# Mutations in a minibinder against an Oceanospirillaceae cation transporter

The target was a cation transporter from Oceanospirillaceae.

Target sequence: MDTHKIGINEAFLVKRKLKLSGLKEQNLEELTAEIQLIRGIDTVGFDSTRERMQVSYDASITSIDSILQVLKQHSVEPKKGWWNQYKLGWDRQIDQNVRDNAKHVPHCCSKPPPGH

Starting binder sequence: SLALAMRRLRRGLRQVMRIHRLMQRPVRDGLRQGKLNDEEMRDAREDAGLIIEFLTRQVIVNFMNDLNQ

Predicted complex (target, then binder):
């Protein structure tokens, strides 16, 4: 049974996996608790062995950048590397598109309106 | 109209497939050049899959909304 926080719209729910630098096992509980406080967060988990965060959130409410700000406060940042940076760019673009669609008529994967 | 909704659906799915191909190209190039190990390749494919899954769902939701108008 899929259970989500009140206010989360499942249609806008995104799942992200992100490799991190500076992740410390002693900080995981605090990071988890602080990220869970961000409005729109559904789930968050860390794998300190693989230095990876897994998170789901309603992209109409929050964004990967809001999560990155919390991580930065704990000296944790996205792992440098071409793929991790490339996909983070996609995550940000999708977050922005979802917020734009939530304010207006949905345009997911859309291009400019037909030129009639 | 139904015809318009179907046209938008087809366009949306084509765009998602284009994005999928765009995301897969750097992964394949990195593997061929020996710049990815097996774990990185698996992670890259999984990450791309999560994005494509979401985009496809949005196209379908938009189509269903078009039908309700």
């Amino acid at each position: 049974m899929d259970t989500h926080k009140i206010g989360i719209n499942e249609a806008f729910l995104v799942k992200r996996k992100l490799k991190l630098s500076g992740l410390k096992e002693q900080n995981l509980e605090e990071l988890t608790a602080e990220i869970q406080l961000i409005r729109g967060i559904d789930t968050v988990g860390f794998d300190s062995t693989r230095e990876r965060m897994q998170v789901s959130y309603d992209a109409s409410i929050t964004s990967i950048d809001s999560i990155l700000q919390v991580l930065k406060q704990h000296s944790v940042e996205p792992k440098k590397g071409w793929w991790n940076q490339y996909k983070l760019g996609w995550d940000r673009q999708i977050d922005q598109n979802v917020r734009d669609n939530a304010k207006h008529v949905p345009h997911c994967c859309s291009k400019p309106p037909p030129g009639h | 109209s139904l015809a318009l909704a179907m046209r938008r659906l087809r366009r949306g799915l084509r765009q998602v497939m284009r994005i999928h191909r765009l995301m897969q190209r750097p992964v394949r190039d990195g593997l061929r050049q020996g710049k990815l190990n097996d774990e990185e390749m698996r992670d890259a494919r999984e990450d791309a899959g999560l994005i494509i899954e979401f985009l496809t769902r949005q196209v379908i939701v938009n189509f269903m909304n078009d039908l309700n108008q």

All structures and binding changes described here were predicted by computation, not measured in an experiment.

## Variant 1: F54L

F54L, in the binder's second helix, weakened predicted binding. F54 had rested against a hydrophobic patch formed by target F12, L13, V14, I94 and V98. With leucine, the binder could not be placed reliably, perhaps because the smaller side chain could not span that patch. The starting sequence remained the working design.

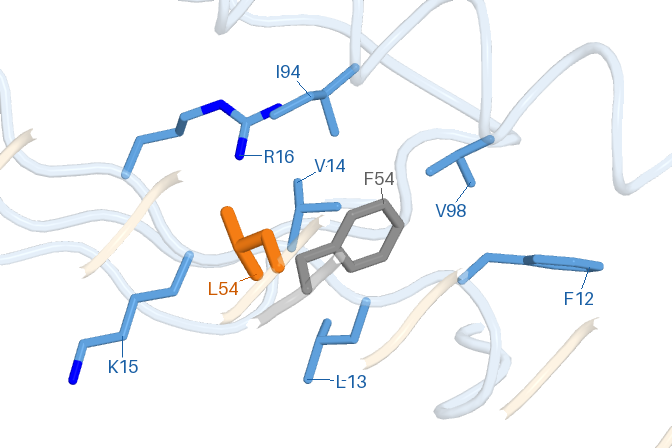
F54L, with the old side chain in gray, the new one in orange, and target residues including F12, L13, V14, I94 and V98 in blue. Each close-up shows one of several predicted models, with close polar atoms joined by dashes; a bond that most other predictions lack is treated as absent in the text.

## Variant 2: K35M

The binder loop mutation K35M left predicted binding about the same. The lysine had only grazed target W82, and methionine made no lasting contact, so the charge seemed to matter little. K35 was retained.

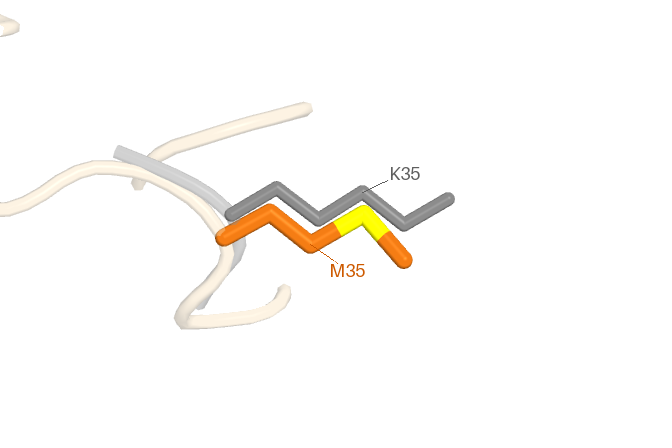
K35M, with no target residue near enough to be drawn.

## Variant 3: L50V

L50V, in the second helix, was predicted to destabilize the complex and was set aside. L50 had lain against target K15 and K17, whose long side chains offer nonpolar surface beneath their charged tips. The variant's binding geometry was uncertain, but valine's shorter reach and lower helix propensity were both plausible causes.

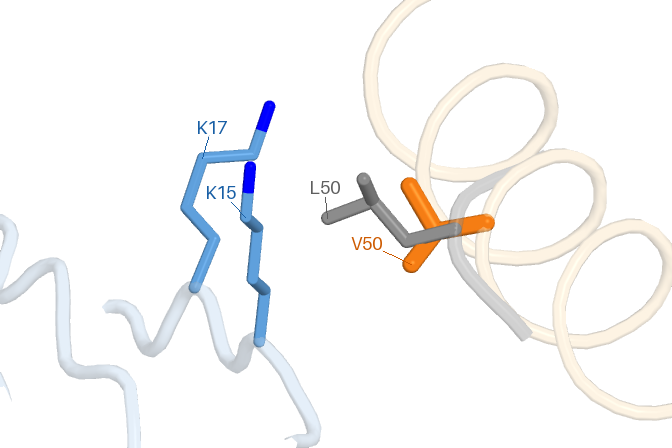
L50V beside target K15 and K17.

## Variant 4: L36I

Predicted binding was essentially unchanged by L36I in the loop, and leucine stayed. Isoleucine did not maintain the contact with target W82, and binder L55 lost its contact with target I94. Neither interaction appeared essential in this background.

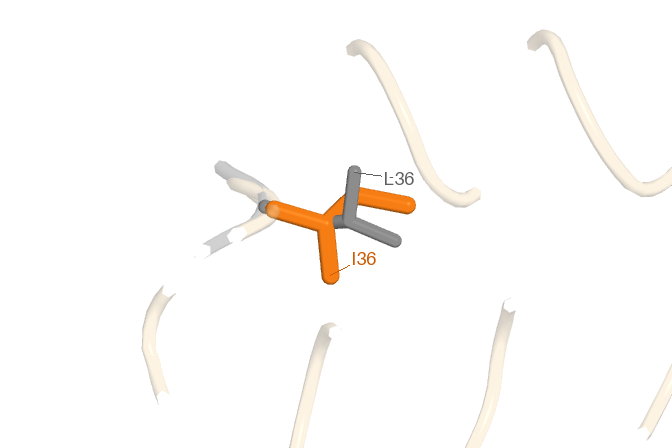
L36I, with the old binder laid onto the new pose and no target residue close enough to show.

## Variant 5: F54Y

With F54Y in the second helix, predicted binding was weaker. No dependable model of the complex emerged. Tyrosine keeps the ring but adds a hydroxyl, which may have been too bulky or too polar for the patch around target V14, I94 and V98. Together with F54L, this suggested a close fit for phenylalanine, which was kept.

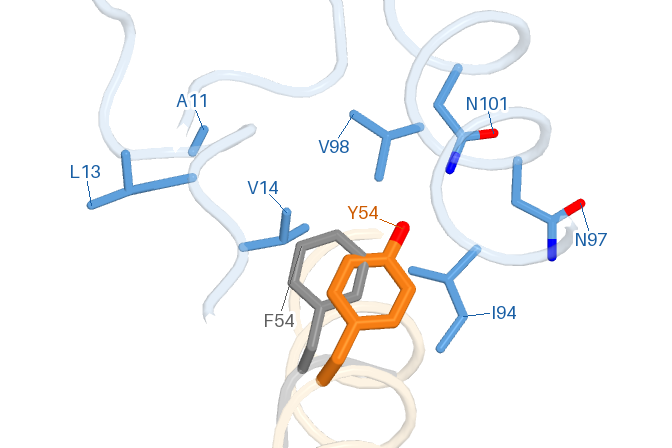
F54Y among target A11, L13, V14, I94, N97, V98 and N101.

## Variant 6: I51F

The second-helix mutation I51F gave weaker predicted binding and was dropped. I51 had nestled against W90 and I94 on a target helix. The variant had no well-defined placement, possibly because a rigid ring needed more room than this site allowed.

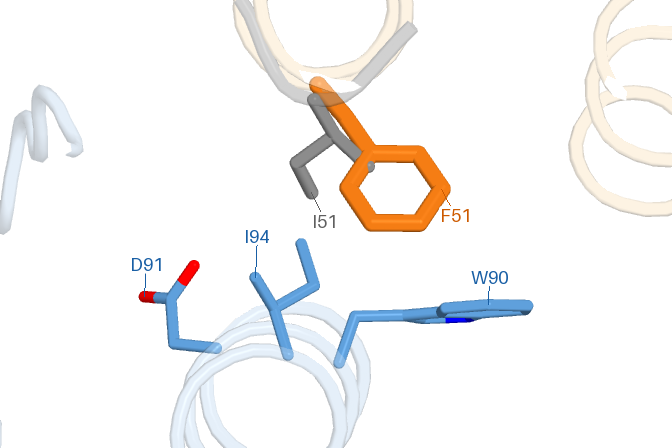
I51F near target W90, D91 and I94.

## Variant 7: N62H

N62H, late in the second helix, made no appreciable difference to predicted binding. Neither asparagine nor histidine touched the target consistently, as would suit a position outside the main interface. The working design kept N62.

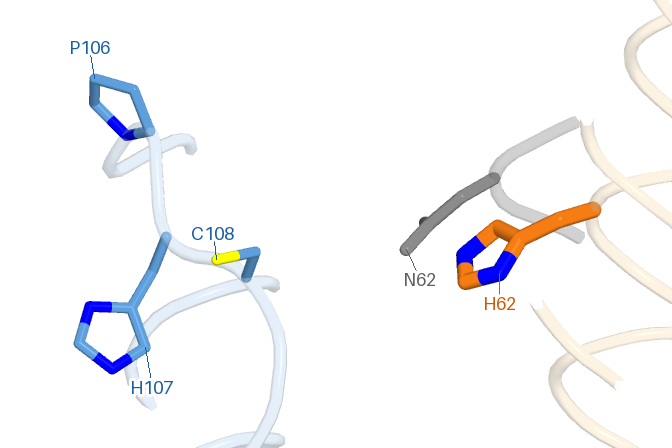
N62H with target P106, H107 and C108.

## Variant 8: I51E

I51E, in the second helix, was predicted to destabilize the complex and was not adopted. The model could not settle on how this variant bound. Putting a carboxylate where isoleucine had met target W90 and I94 probably sacrificed hydrophobic contact and added the cost of stripping water from a charge.

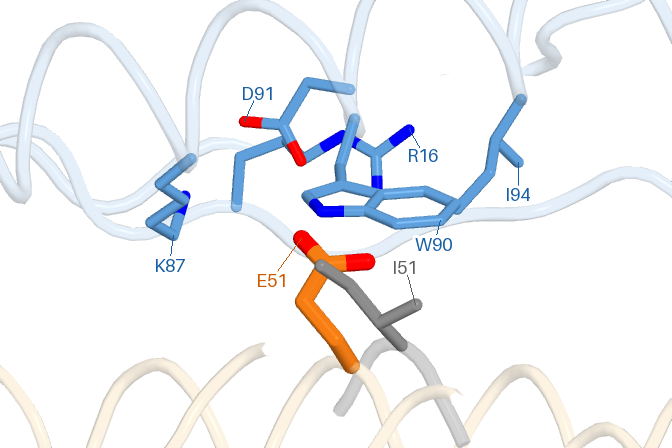
I51E among target R16, K87, W90, D91 and I94.

## Variant 9: E46F

Predicted binding became weaker with E46F in the second helix. E46 had lain along target K17 and formed a salt bridge with it, whereas phenylalanine found no stable partner. Binder D43 also lost its salt bridge to target R50, and binder L50 its contact with target K15. This basic surface appeared to suit the acidic residue, which stayed.

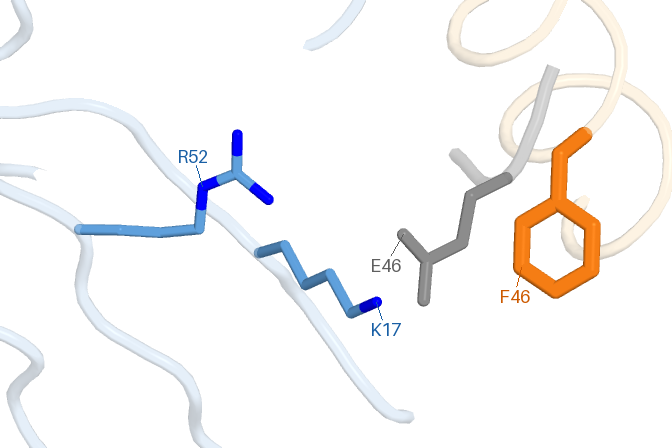
E46F beside target K17 and R52.

## Variant 10: Q15I

In the first helix, Q15I left predicted binding much as before and was not carried forward. Neither side chain engaged the target steadily, so the added hydrophobic surface apparently had nothing to bury itself against.

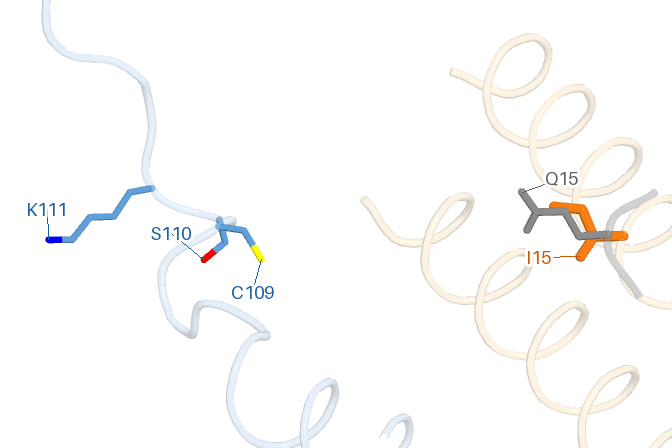
Q15I with target C109, S110 and K111.

## Variant 11: N62G

N62G was predicted to be roughly neutral for the complex, and the working design stayed as it was. Glycine, like asparagine, made no persistent target contact. Although it often loosens helices, it seemed tolerable this far along the second helix.

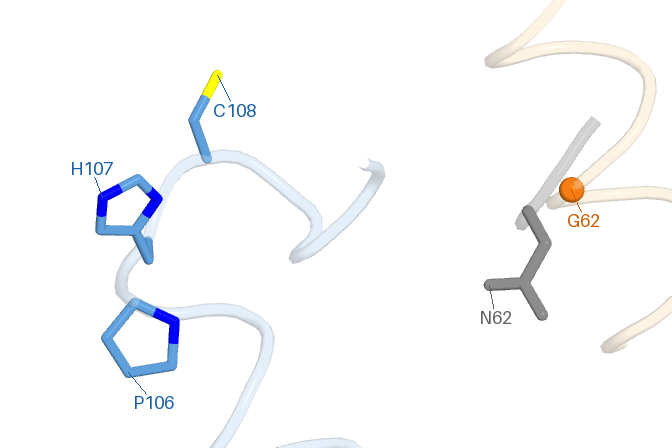
N62G with target P106, H107 and C108.

## Variant 12: R57K

R57K, in the second helix, strengthened predicted binding and entered the working design. Lysine preserved arginine's hydrogen bonds to the backbone of target E10 and L13 and added contact with target A11. Elsewhere, binder L50 reached target R16 and binder E53 formed a salt bridge with target K15, while binder L55 parted from target I94. The slimmer lysine may have fitted more closely while still donating hydrogen bonds to backbone carbonyls.

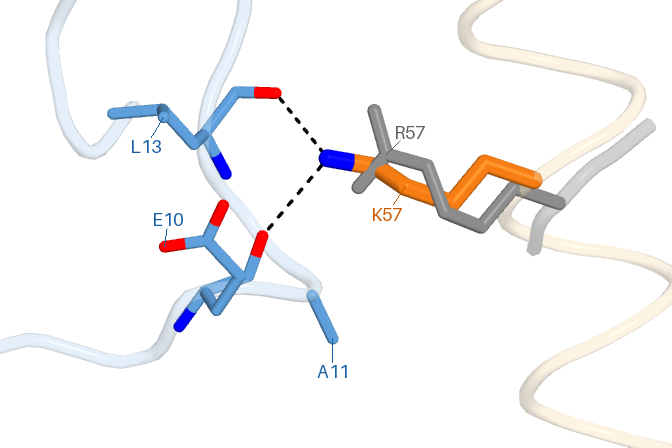
R57K beside target E10, A11 and L13.

## Variant 13: I51M

With I51M in the second helix, predicted binding was weaker than for the R57K working design. Methionine still met target W90 and I94 and also reached K87, but the binder's L50 contact with target R16 and its E53 salt bridge with target K15 disappeared. Since phenylalanine and glutamate had also fared worse, the site seemed to prefer the compact, branched hydrocarbon of isoleucine, which was retained.

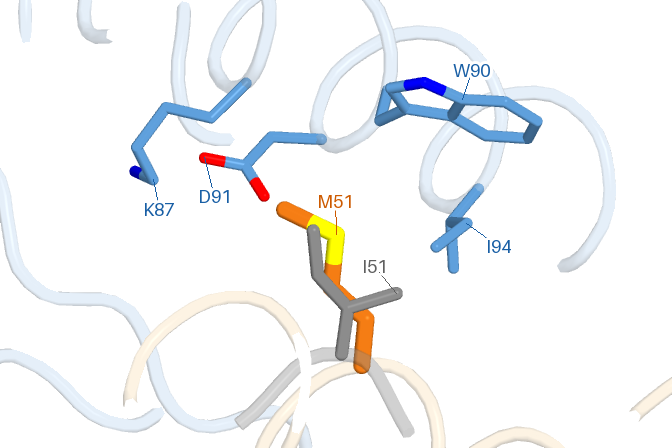
I51M among target K87, W90, D91 and I94.

## Variant 14: M23V

The first-helix mutation M23V was predicted to destabilize the complex and was discarded. Valine touched target W90 as methionine had, and binder L22 gained a backbone hydrogen bond to target Y86. These contacts did not explain the decline, though a short, branched residue may have covered the tryptophan ring less well.

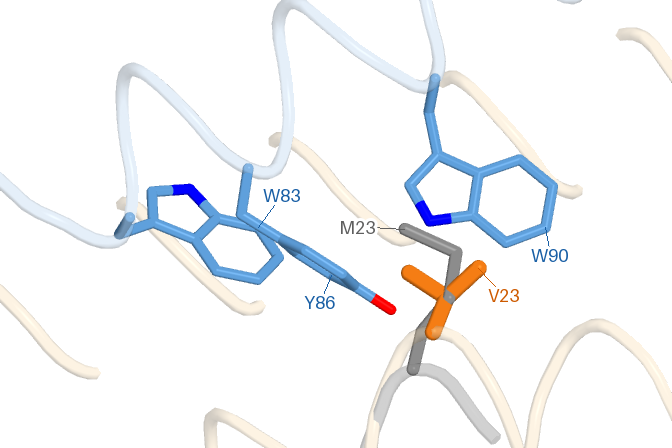
M23V near target W83, Y86 and W90.

## Variant 15: E39A

E39A, early in the second helix, had little effect on predicted binding and was not kept. E39 had formed a salt bridge with target R50 in the starting complex, but in the working design it only brushed target K19. Alanine made no regular contact; meanwhile, binder L55 regained target I94 and binder L50 lost target R16. This acid appeared more dispensable than E46.

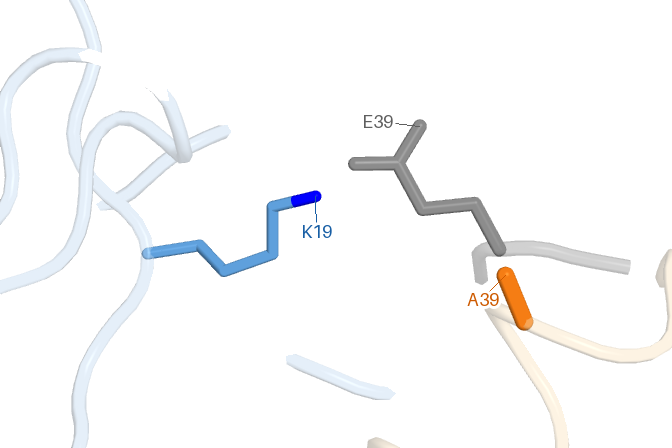
E39A beside target K19.

## Variant 16: M23Y

M23Y, in the first helix, made predicted binding weaker. Where methionine had contacted target W90, tyrosine also reached W83 and Y86 and made a backbone hydrogen bond to Y86. However, binder D47 lost both its hydrogen bond and its packing with target W83, and binder L50 lost target R16.

The ring may have won its contacts at its neighbors' expense. Methionine stayed, and the two substitutions together suggested that its flexible, unbranched chain suited this aromatic surface.

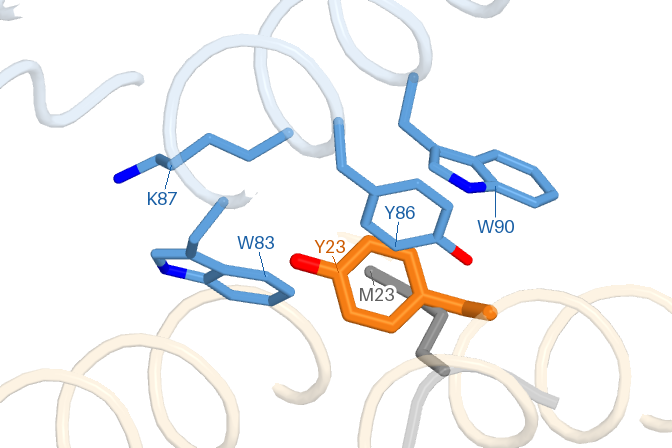
M23Y among target W83, Y86, K87 and W90.

## Variant 17: A44W

Predicted binding stayed about level with A44W in the second helix. Alanine had touched target W83, while tryptophan lay against Y86 and K87. Binder M23 gained a backbone hydrogen bond to target Y86, and binder L36 met target W83. In exchange, binder D47 lost its interactions with W83, and binder E53 its salt bridge with target K15. Gains and losses apparently balanced, and A44 remained.

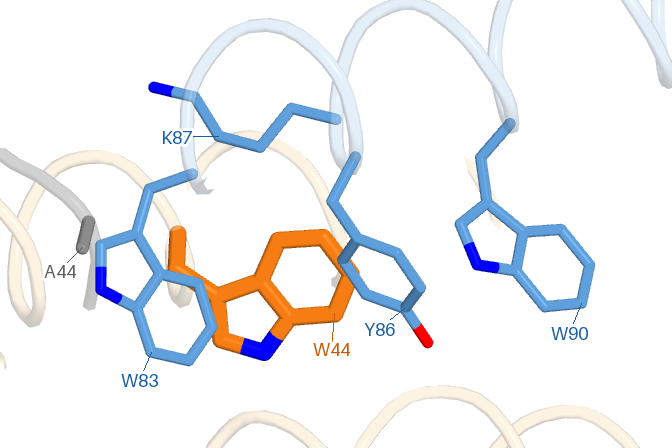
A44W among target W83, Y86, K87 and W90.

## Variant 18: P26T

With P26T in the first helix, predicted binding was much stronger, and the mutation joined R57K in the working design. Threonine contacted target W82 and Y86, just as proline had. Binder D43 gained packing against target K19 and binder L55 against target I94, while binder L22 lost target W90.

These modest shifts did not account for so large a gain. Proline lacks the backbone NH used in helical hydrogen bonding, so replacing it may have let the helix sit better against the target's aromatic residues.

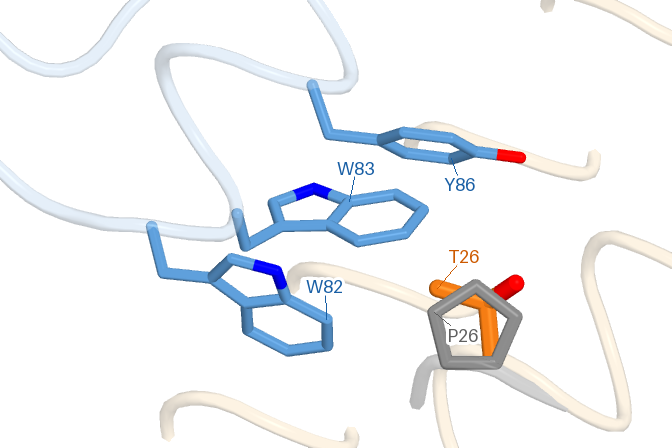
P26T beside target W82, W83 and Y86.

## Variant 19: V27A

V27A, at the neighboring first-helix position, was predicted to stabilize the complex and was carried forward. Alanine kept valine's contact with target W83, and binder M23 and L36 now reached that tryptophan too. Trimming the side chain probably let these residues close around the ring, and alanine's high helix propensity may also have helped.

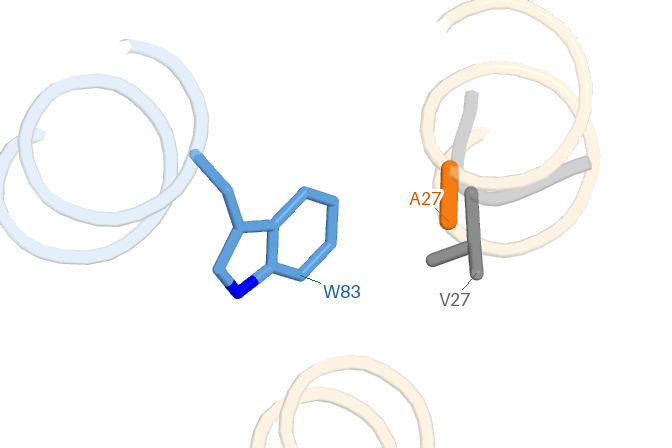
V27A beside target W83.

## The design with P26T, V27A and R57K

The best design overall combined P26T, V27A and R57K. Its predicted binding was far stronger than that of the starting binder, and its interface was modelled with confidence.

Final binder sequence: SLALAMRRLRRGLRQVMRIHRLMQRTARDGLRQGKLNDEEMRDAREDAGLIIEFLTKQVIVNFMNDLNQ

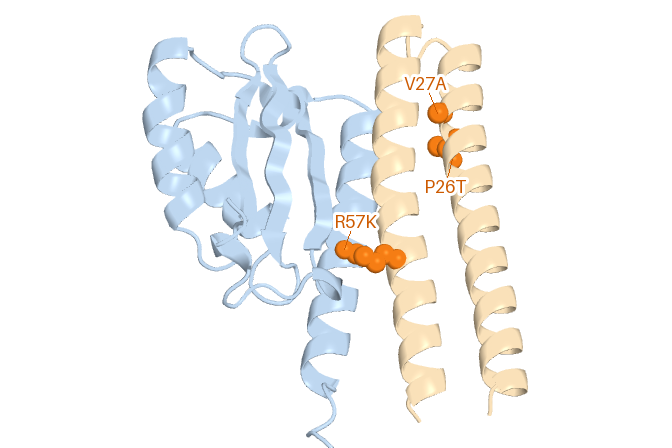
The whole final complex, with the target in pale blue, the binder in pale orange, and the side chains changed by P26T, V27A and R57K as orange spheres.

## What the predictions favored against this target

On the binder's second helix, the predictions favored closely fitted hydrophobic residues: phenylalanine at 54 against target F12, L13, V14, I94 and V98, isoleucine at 51 against target W90 and I94, and leucine at 50 along target K15 and K17. Facing the target's aromatic W82, W83, Y86 and W90, they favored flexible methionine at 23, threonine over proline at 26, and small alanine at 27.

Polar contacts flanked this core. In the final model, binder D43, E46 and E53 paired with the basic surface of target K15, K17, K19, R50 and R52, and binder D47 hydrogen-bonded to target W83, although only E46 among these acids was tested. At binder position 57, lysine was preferred to arginine for engaging the target backbone.

The predictions argued against shrinking or hydroxylating binder F54, shortening L50, putting a ring, a charge or a longer chain at 51, exchanging E46 for phenylalanine, and placing valine or tyrosine at 23. The mutations tried at 15, 35, 36, 39, 44 and 62 made little difference. Added bulk did not strengthen predicted binding, and the favored mutations were those that kept the position's existing contacts while apparently letting the surrounding residues fit better.